# Shaping an antibody against an ArsR-type helix-turn-helix protein

The target is an HTH ArsR-type domain-containing protein from Micrococcales, possibly just one domain of it: MVFGANPLRGAIIRLLALNPEGMTSGAIQRELNTTYQTVFRHLQEMESTGIVTSDAGEKRQGQRVIYVLDSSALRAALHGYEAYLLGG

The starting binder is an antibody Fv: VH: QVQLTESGPGLVAPSQSLSITCTVSGFSLSNYAVHWVRQPPGKGLEWLVVIYLQDNKYYNSALKSRLSISKDNSKSQVFLKMNSLQTDDTAMYYCARQGPRAYWGQGTTLTVSS VL: DIELTQSPATLSVTPGDSVSLSCRASQSVDNYLHWYQQKSHESPRLLIKYANILESGIPSRFSGSGSGTDFTLSINSVETEDFGMYFCQQRYQFPLTFGGGTKLEIK

Heavy and light chain residues carry the prefixes H: and L:, and target residues have none. Numbering is sequential along each chain.

The site includes two helical stretches, one bearing Glu47 and Ser48, the other Ser71, Ser72, Ala73, Arg75 and Ala76. Strands contribute Thr53, Ser54 and Val68, while loops add Pro20 and the acidic Glu21, Asp55, Glu58 and Asp70. At the start, the heavy chain covers most of the acids, and the light chain lies against Pro20, Glu21 and the Ser71 helix.

Every effect comes from comparing predicted interfaces, so structures and outcomes alike are computed, not measured. Each mutant is built on the current lead, initially the starting antibody.

## Mutant 1

Once H:Tyr58 to Asp and L:Tyr92 to His are made, the predicted interaction is severely undermined. In the current lead, H:Tyr58 rests against Ala76. L:Tyr92 lies along Arg75 and hydrogen bonds to it, while its backbone bonds to Ser71, Ser72 and Arg75. The mutant cannot be placed reliably, so its contacts are unknown, though a carboxylate is plausibly a poor partner for alanine's methyl group.

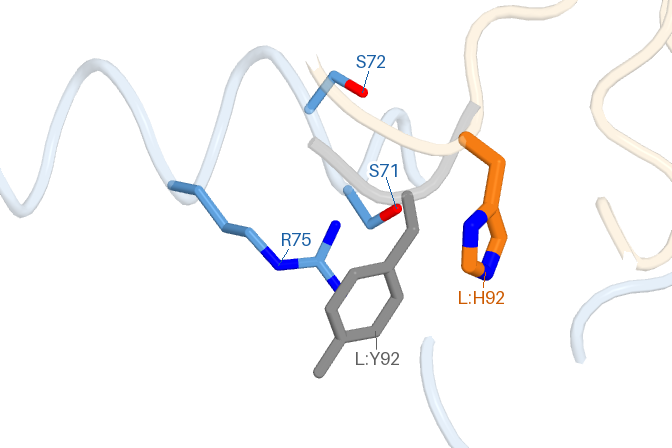
L:Tyr92 to His beside Ser71, Ser72 and Arg75, with the old side chain gray, the new one orange and target residues blue. Dashes in these pictures mark polar contacts in a single prediction; the text counts only contacts that most of the models share.

## Mutant 2

With H:Tyr52 to Arg and L:Tyr32 to Asp introduced, the antibody is predicted to become a far weaker binder. H:Tyr52 normally covers Gly50, Asp70 and Ala73 and hydrogen bonds to Asp70, while L:Tyr32 leans on Ser71. Trading both rings for charges leaves no dependable model of the complex, and neither substitution can be blamed alone.

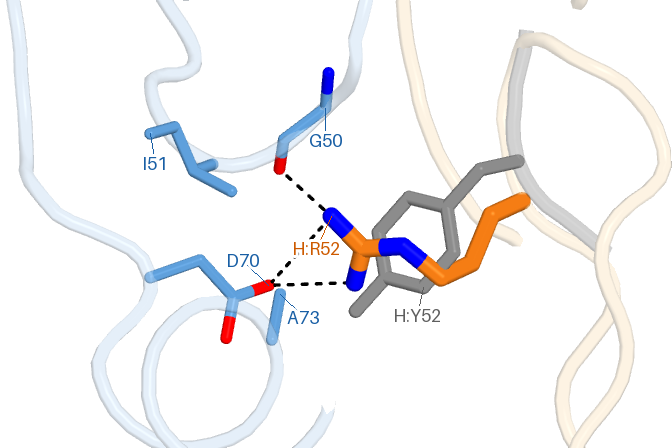
H:Tyr52 to Arg near Gly50, Asp70 and Ala73.

## Mutant 3

The computed effect of H:Tyr58 to Phe, judged against the current lead, is neutral. Phenylalanine sits against Ala76 just as tyrosine does, suggesting that the ring makes this contact and the hydroxyl is dispensable. The tyrosine stays.

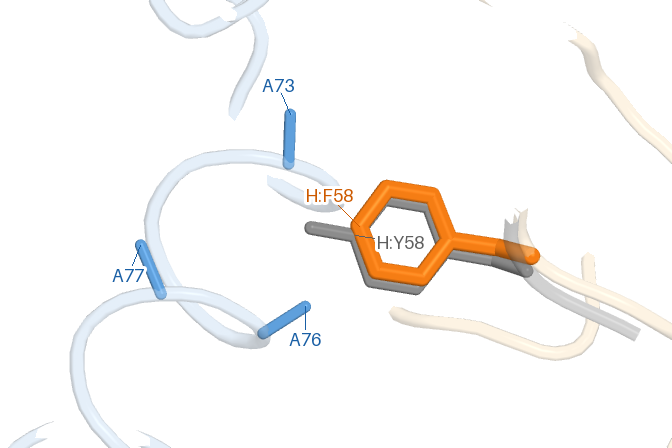
H:Tyr58 to Phe beside Ala73, Ala76 and Ala77.

## Mutant 4

The binder is changed by L:Leu96 to Met, and no net effect on binding is predicted. Either hydrophobic side chain only grazes Ser72, so there seems little to gain or lose. Leucine is retained.

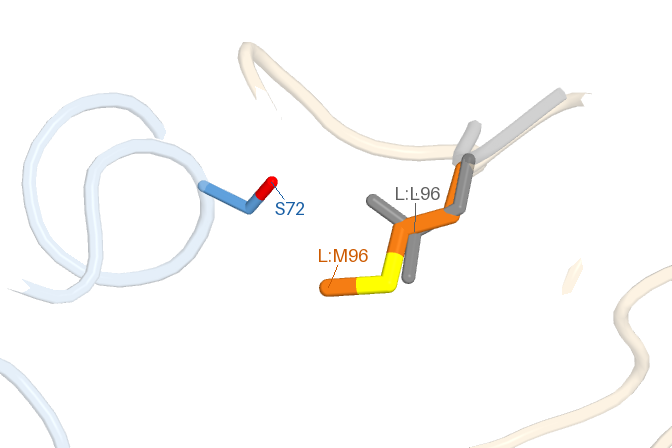
L:Leu96 to Met with Ser72.

## Mutant 5

Once L:Tyr32 to His, L:Tyr50 to His and L:Tyr92 to Glu are made, the modelled interaction is undermined. L:His32 still meets Ser71, and L:Glu92 hydrogen bonds to Ser71 and forms a salt bridge with Arg75. However, that position's backbone bonds to Ser72 and Arg75 disappear, and L:His50 merely brushes Pro20 and Val68 where tyrosine rested on the proline. The new charge pair apparently cannot offset the losses.

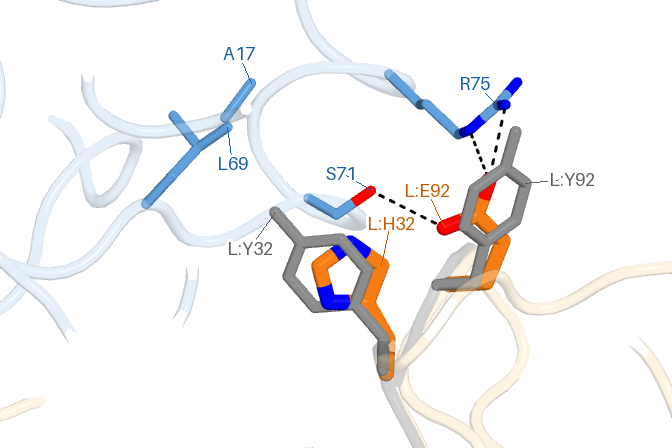
L:Tyr92 to Glu and L:Tyr32 to His near Ser71 and Arg75.

## Mutant 6

Introducing H:Asn31 to His, L:Tyr32 to Asn and L:Arg91 to Lys gives a tighter predicted binder, which becomes the current lead. L:Asn32 replaces ring packing with a hydrogen bond to Ser71, a natural match between a small amide and a serine. L:Lys91 only skims Ser71 and Ser72, lacking arginine's backbone bond to Ser72, and neither residue at H:31 holds a steady contact. The new hydrogen bond is a plausible cause, but its contribution is not isolated.

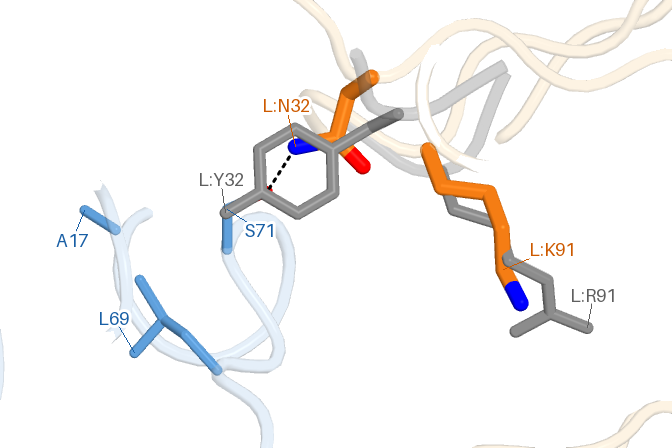
L:Tyr32 to Asn and L:Arg91 to Lys with Ala17, Leu69 and Ser71.

## Mutant 7

The effect of H:Tyr52 to Phe with L:Tyr50 to Lys is a reduction in predicted binding. H:Phe52 keeps Gly50 and Ala73 but loses both the packing and the hydrogen bond with Asp70. L:Lys50 stays on Pro20 and adds a bond to the Leu69 backbone.

Elsewhere, H:Leu53 gains contact with Glu47, and L:Lys91 and L:Gln93 gain hydrogen bonds to Ser72 and Arg75, respectively. The missing hydroxyl or the cost of partly burying lysine's charge may outweigh these additions.

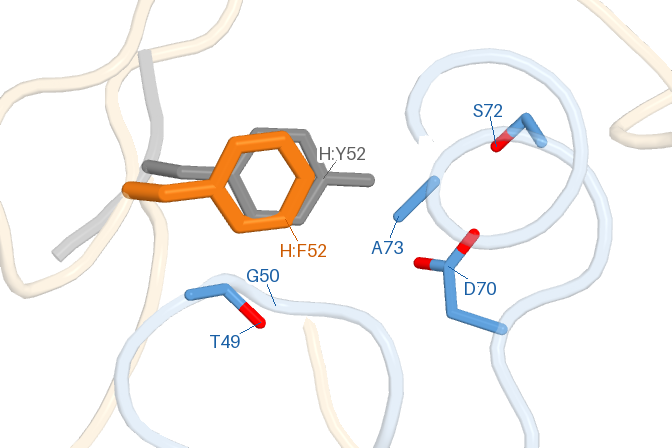
H:Tyr52 to Phe near Gly50, Asp70 and Ala73.

## Mutant 8

The binder receives H:Tyr58 to Glu and H:Pro100 to Ile. What follows is a large impairment in predicted binding. In the current lead, H:Tyr58 covers Ala76 and H:Pro100 fits against Ser54 and Val68, but the mutant has no trustworthy placement. An acid at H:58 again accompanies a steep decline, although losing proline's constraint on the loop could matter as much.

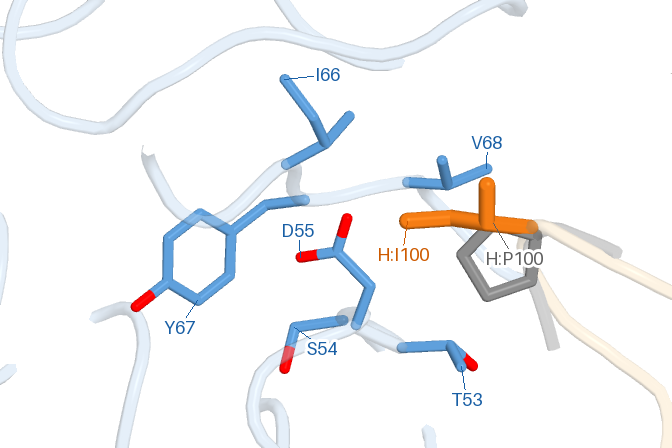
H:Pro100 to Ile among Thr53, Ser54, Asp55 and Val68.

## Mutant 9

Once L:Tyr50 to Gln is made, the predicted interaction is strengthened, and this mutant becomes the current lead. Both side chains lie against Pro20, so the contacts do not explain the gain. Perhaps a slimmer, neutral, polar side chain fits this loop more comfortably.

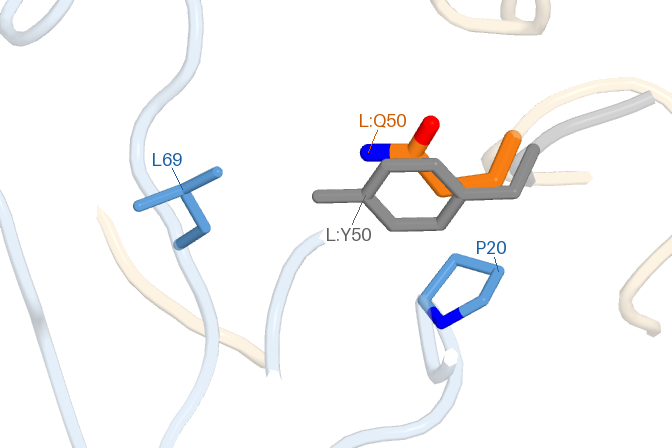
L:Tyr50 to Gln beside Pro20 and Leu69.

## Mutant 10

With H:Leu53 to Gln and L:Phe94 to Leu introduced, the antibody is expected to bind more tightly, and both are carried forward. H:Gln53 keeps leucine's contact with Ser48 and adds a hydrogen bond to the Glu47 backbone, which a hydrocarbon side chain cannot offer. The smaller L:Leu94 holds Ser72 but gives up Ala76.

Nearby, H:Gln54 gains Thr49, while H:Tyr52 lets go of Gly50 and Asp70. Its hydrogen bond to Asp70 therefore appears dispensable in this setting. Either substitution could drive the improvement.

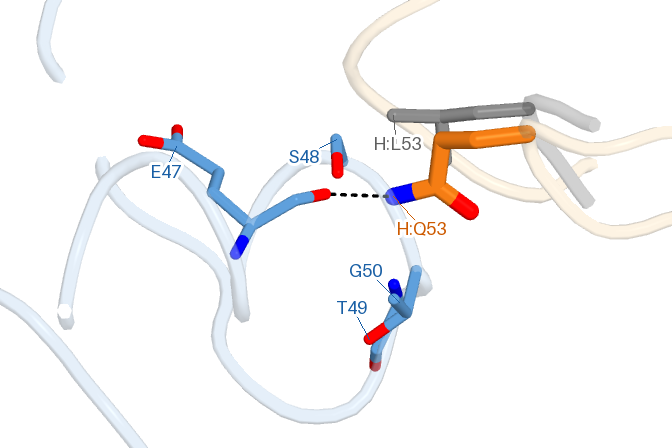
H:Leu53 to Gln beside Glu47, Ser48 and Thr49.

## Mutant 11

The combined effect of H:Ser30 to Asp, H:His31 to Asn and H:Lys57 to Ala on predicted binding is neutral. Before and after, H:30 just reaches Ser48, H:31 just reaches Glu47, and H:57 has no lasting contact. These positions look peripheral, and the current lead stands.

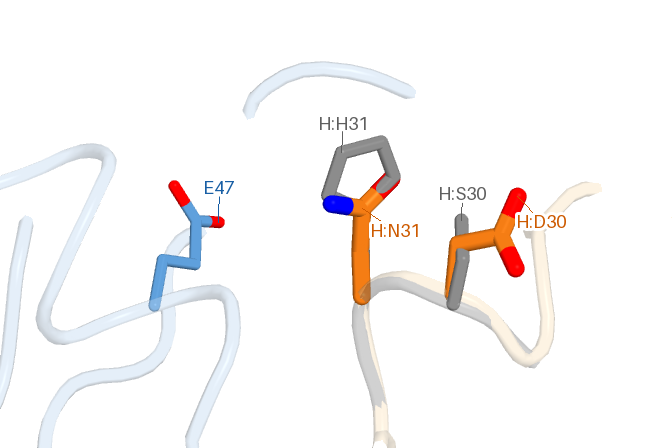
H:His31 to Asn and H:Ser30 to Asp with Glu47.

## Mutant 12

The binder takes only H:Ser30 to Asp and H:His31 to Asn, with no net effect on computed binding. H:30 loses its faint touch on Ser48, and H:31 still grazes Glu47. Restoring the original asparagine at no evident cost suggests that the gain in mutant 6 came from the light chain. Neither substitution is kept.

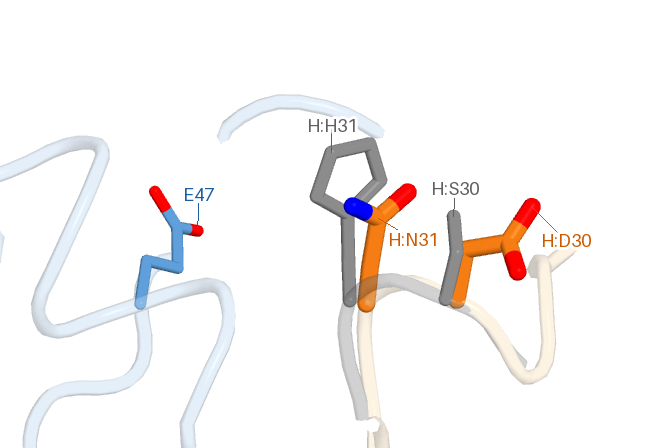
H:Ser30 to Asp and H:His31 to Asn near Glu47.

## Mutant 13

Once H:Gln98 to Ser is made, the predicted interaction is preserved. Glutamine hydrogen bonds to Asp70 in the starting antibody but hardly reaches it in the current lead. Serine makes similarly marginal contact with Thr53 and Asp70, and is not adopted.

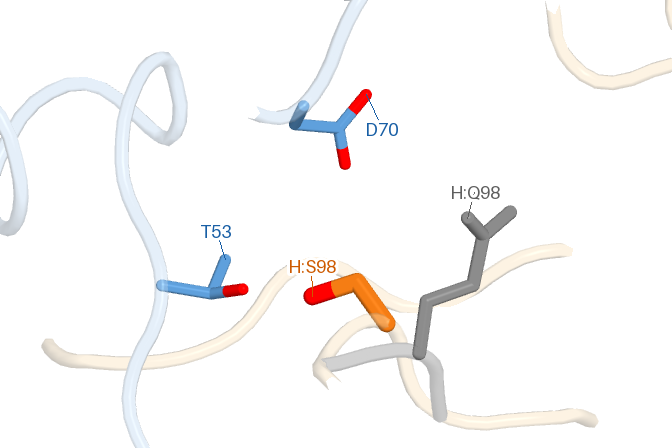
H:Gln98 to Ser with Thr53 and Asp70.

## Mutant 14

With L:Val29 to Ile introduced, the antibody is predicted to bind neither more tightly nor more weakly. Neither residue engages the target consistently, and the extra carbon seems to be tolerated. Valine remains.

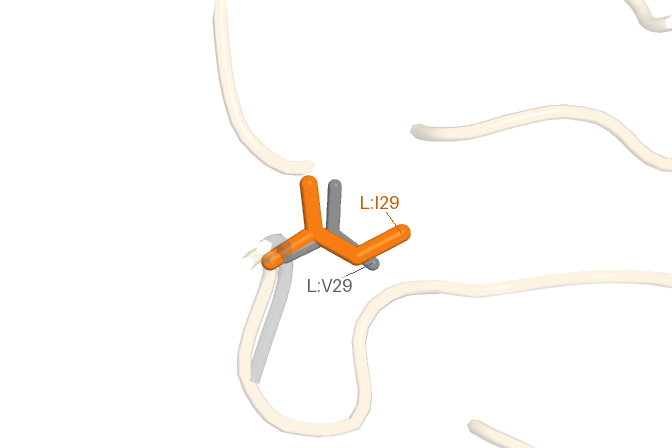
L:Val29 to Ile, with no target residue close enough to draw.

## Mutant 15

Judged against the current lead, the modelled effect of H:Gly26 to Ala, H:Tyr32 to Phe and L:Tyr92 to Leu is neutral. H:26 loses a glancing contact with Gly57, H:32 trades a hydrogen bond to the Ser54 backbone for packing against Thr53, and H:Tyr103 no longer rests on Glu58.

L:Leu92 gives up tyrosine's hydrogen bonds to Arg75 but still lies along it, and forms a backbone-to-backbone bond with Ser72. Gains and losses may cancel, and none of the three is kept.

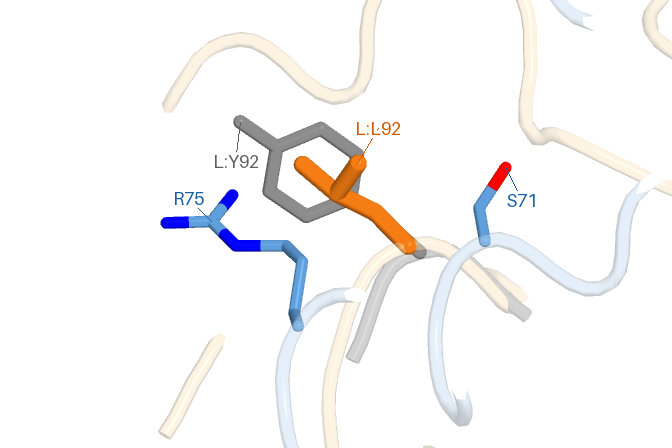
L:Tyr92 to Leu beside Ser71 and Arg75.

## Mutant 16

The binder is changed by H:Ser30 to Asp alone, and no net effect is predicted. Serine brushes Ser48, while aspartate brushes both Glu47 and Ser48, probably too loosely for the like charges to matter. Serine stays.

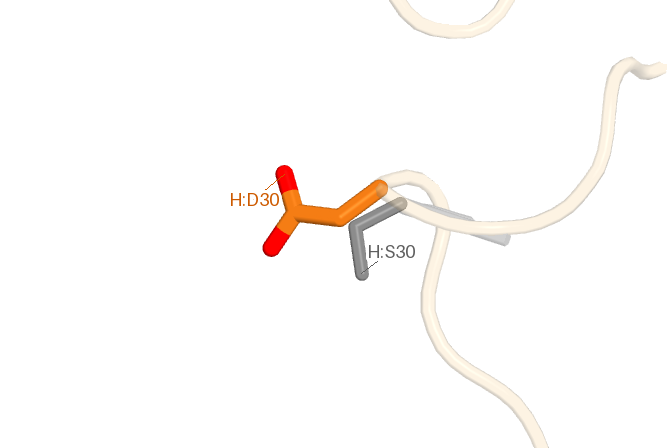
H:Ser30 to Asp, with no target residue within drawing range.

## Mutant 17

Once H:Tyr52 to Gln, H:Arg97 to Ile and H:Pro100 to Asn are made, the predicted interaction is greatly undermined. Gone are tyrosine's contact with Ala73, arginine's salt bridge to Glu58, and proline's fit against Thr53, Ser54, Asp55 and Val68.

The antibody shifts on the target. H:Gln52 now skims Glu21 and Ile66, H:Ile97 finds no stable partner, and the H:Asn100 backbone bonds to Glu31. Contacts from unchanged residues to Ser48, Thr49 and Arg75 also vanish, suggesting that at least one of the three original residues holds the binder in position.

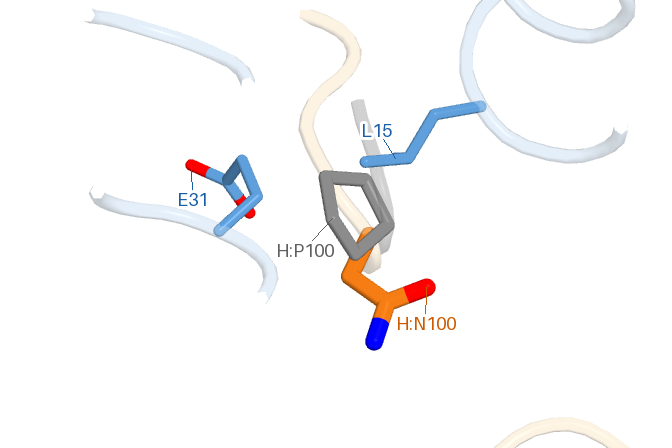
H:Pro100 to Asn with Leu15 and Glu31, the old binder laid onto the new pose.

## Mutant 18

With H:Lys57 to Ala introduced alone, the antibody is expected to be neither a tighter nor a weaker binder. As in mutant 11, neither side chain keeps in touch with the target, and the current lead is unchanged.

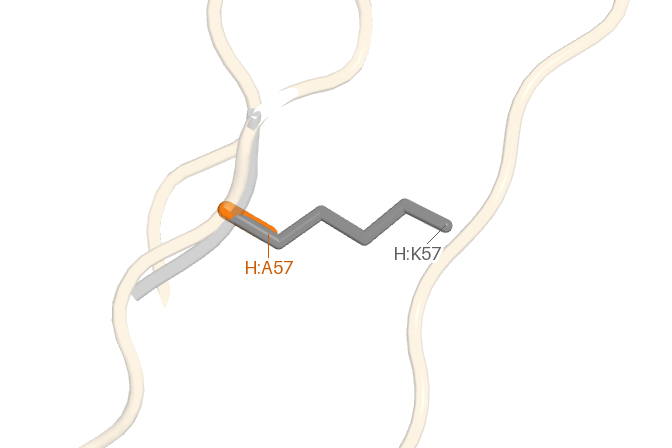
H:Lys57 to Ala, with no target residue near enough to show.

## What this target wants from a binder

The best design is mutant 10, predicted to bind far better than the starting antibody. It carries H:Asn31 to His, H:Leu53 to Gln, L:Tyr32 to Asn, L:Tyr50 to Gln, L:Arg91 to Lys and L:Phe94 to Leu, and its interface is modelled with confidence.

Its sequence is: VH: QVQLTESGPGLVAPSQSLSITCTVSGFSLSHYAVHWVRQPPGKGLEWLVVIYQQDNKYYNSALKSRLSISKDNSKSQVFLKMNSLQTDDTAMYYCARQGPRAYWGQGTTLTVSS VL: DIELTQSPATLSVTPGDSVSLSCRASQSVDNNLHWYQQKSHESPRLLIKQANILESGIPSRFSGSGSGTDFTLSINSVETEDFGMYFCQQKYQLPLTFGGGTKLEIK

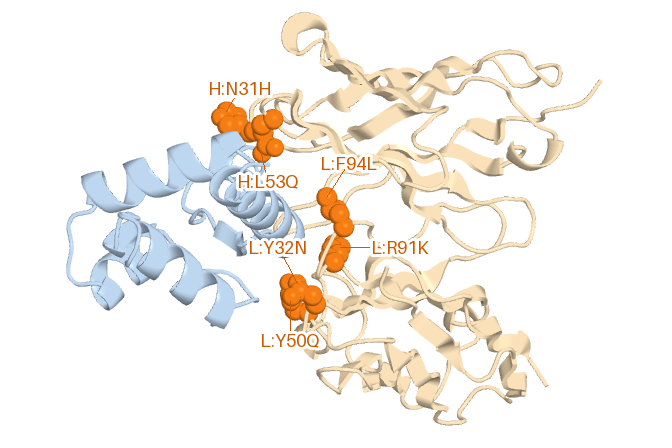
The whole final complex, with the target pale blue, the binder pale orange and side chains that differ from the start as orange spheres.

The predictions favor neutral amides at three places: L:Asn32 bonding to Ser71, H:Gln53 bonding to the Glu47 backbone, and L:Gln50 against Pro20. Only the last shows its benefit in isolation.

Along the Ser71 helix, they favor nonpolar surface, with rings at H:52 and H:58 over Ala73 and Ala76, and L:Leu94 on Ser72. Tyrosine or phenylalanine serves at H:58, and tyrosine or apparently leucine at L:92 against Arg75. Backbone hydrogen bonds from L:91 and L:92 also hold this helix.

Across the strands and the adjoining loop, the favored design keeps H:Pro100 against Thr53 to Asp55 and Val68, with H:Tyr32 bonding to Ser54 and H:Tyr103 to Glu58. Its salt bridges pair H:Arg97 with Glu58 and L:Asp30 with Arg75.

The predictions discourage acids at H:58, new charges or histidine at L:32, L:50 and L:92, and replacing H:Tyr52, H:Arg97 or H:Pro100, although each warning rests on combined substitutions. The changes tried at H:30, H:57, H:98, L:29 and L:96 make little computed difference.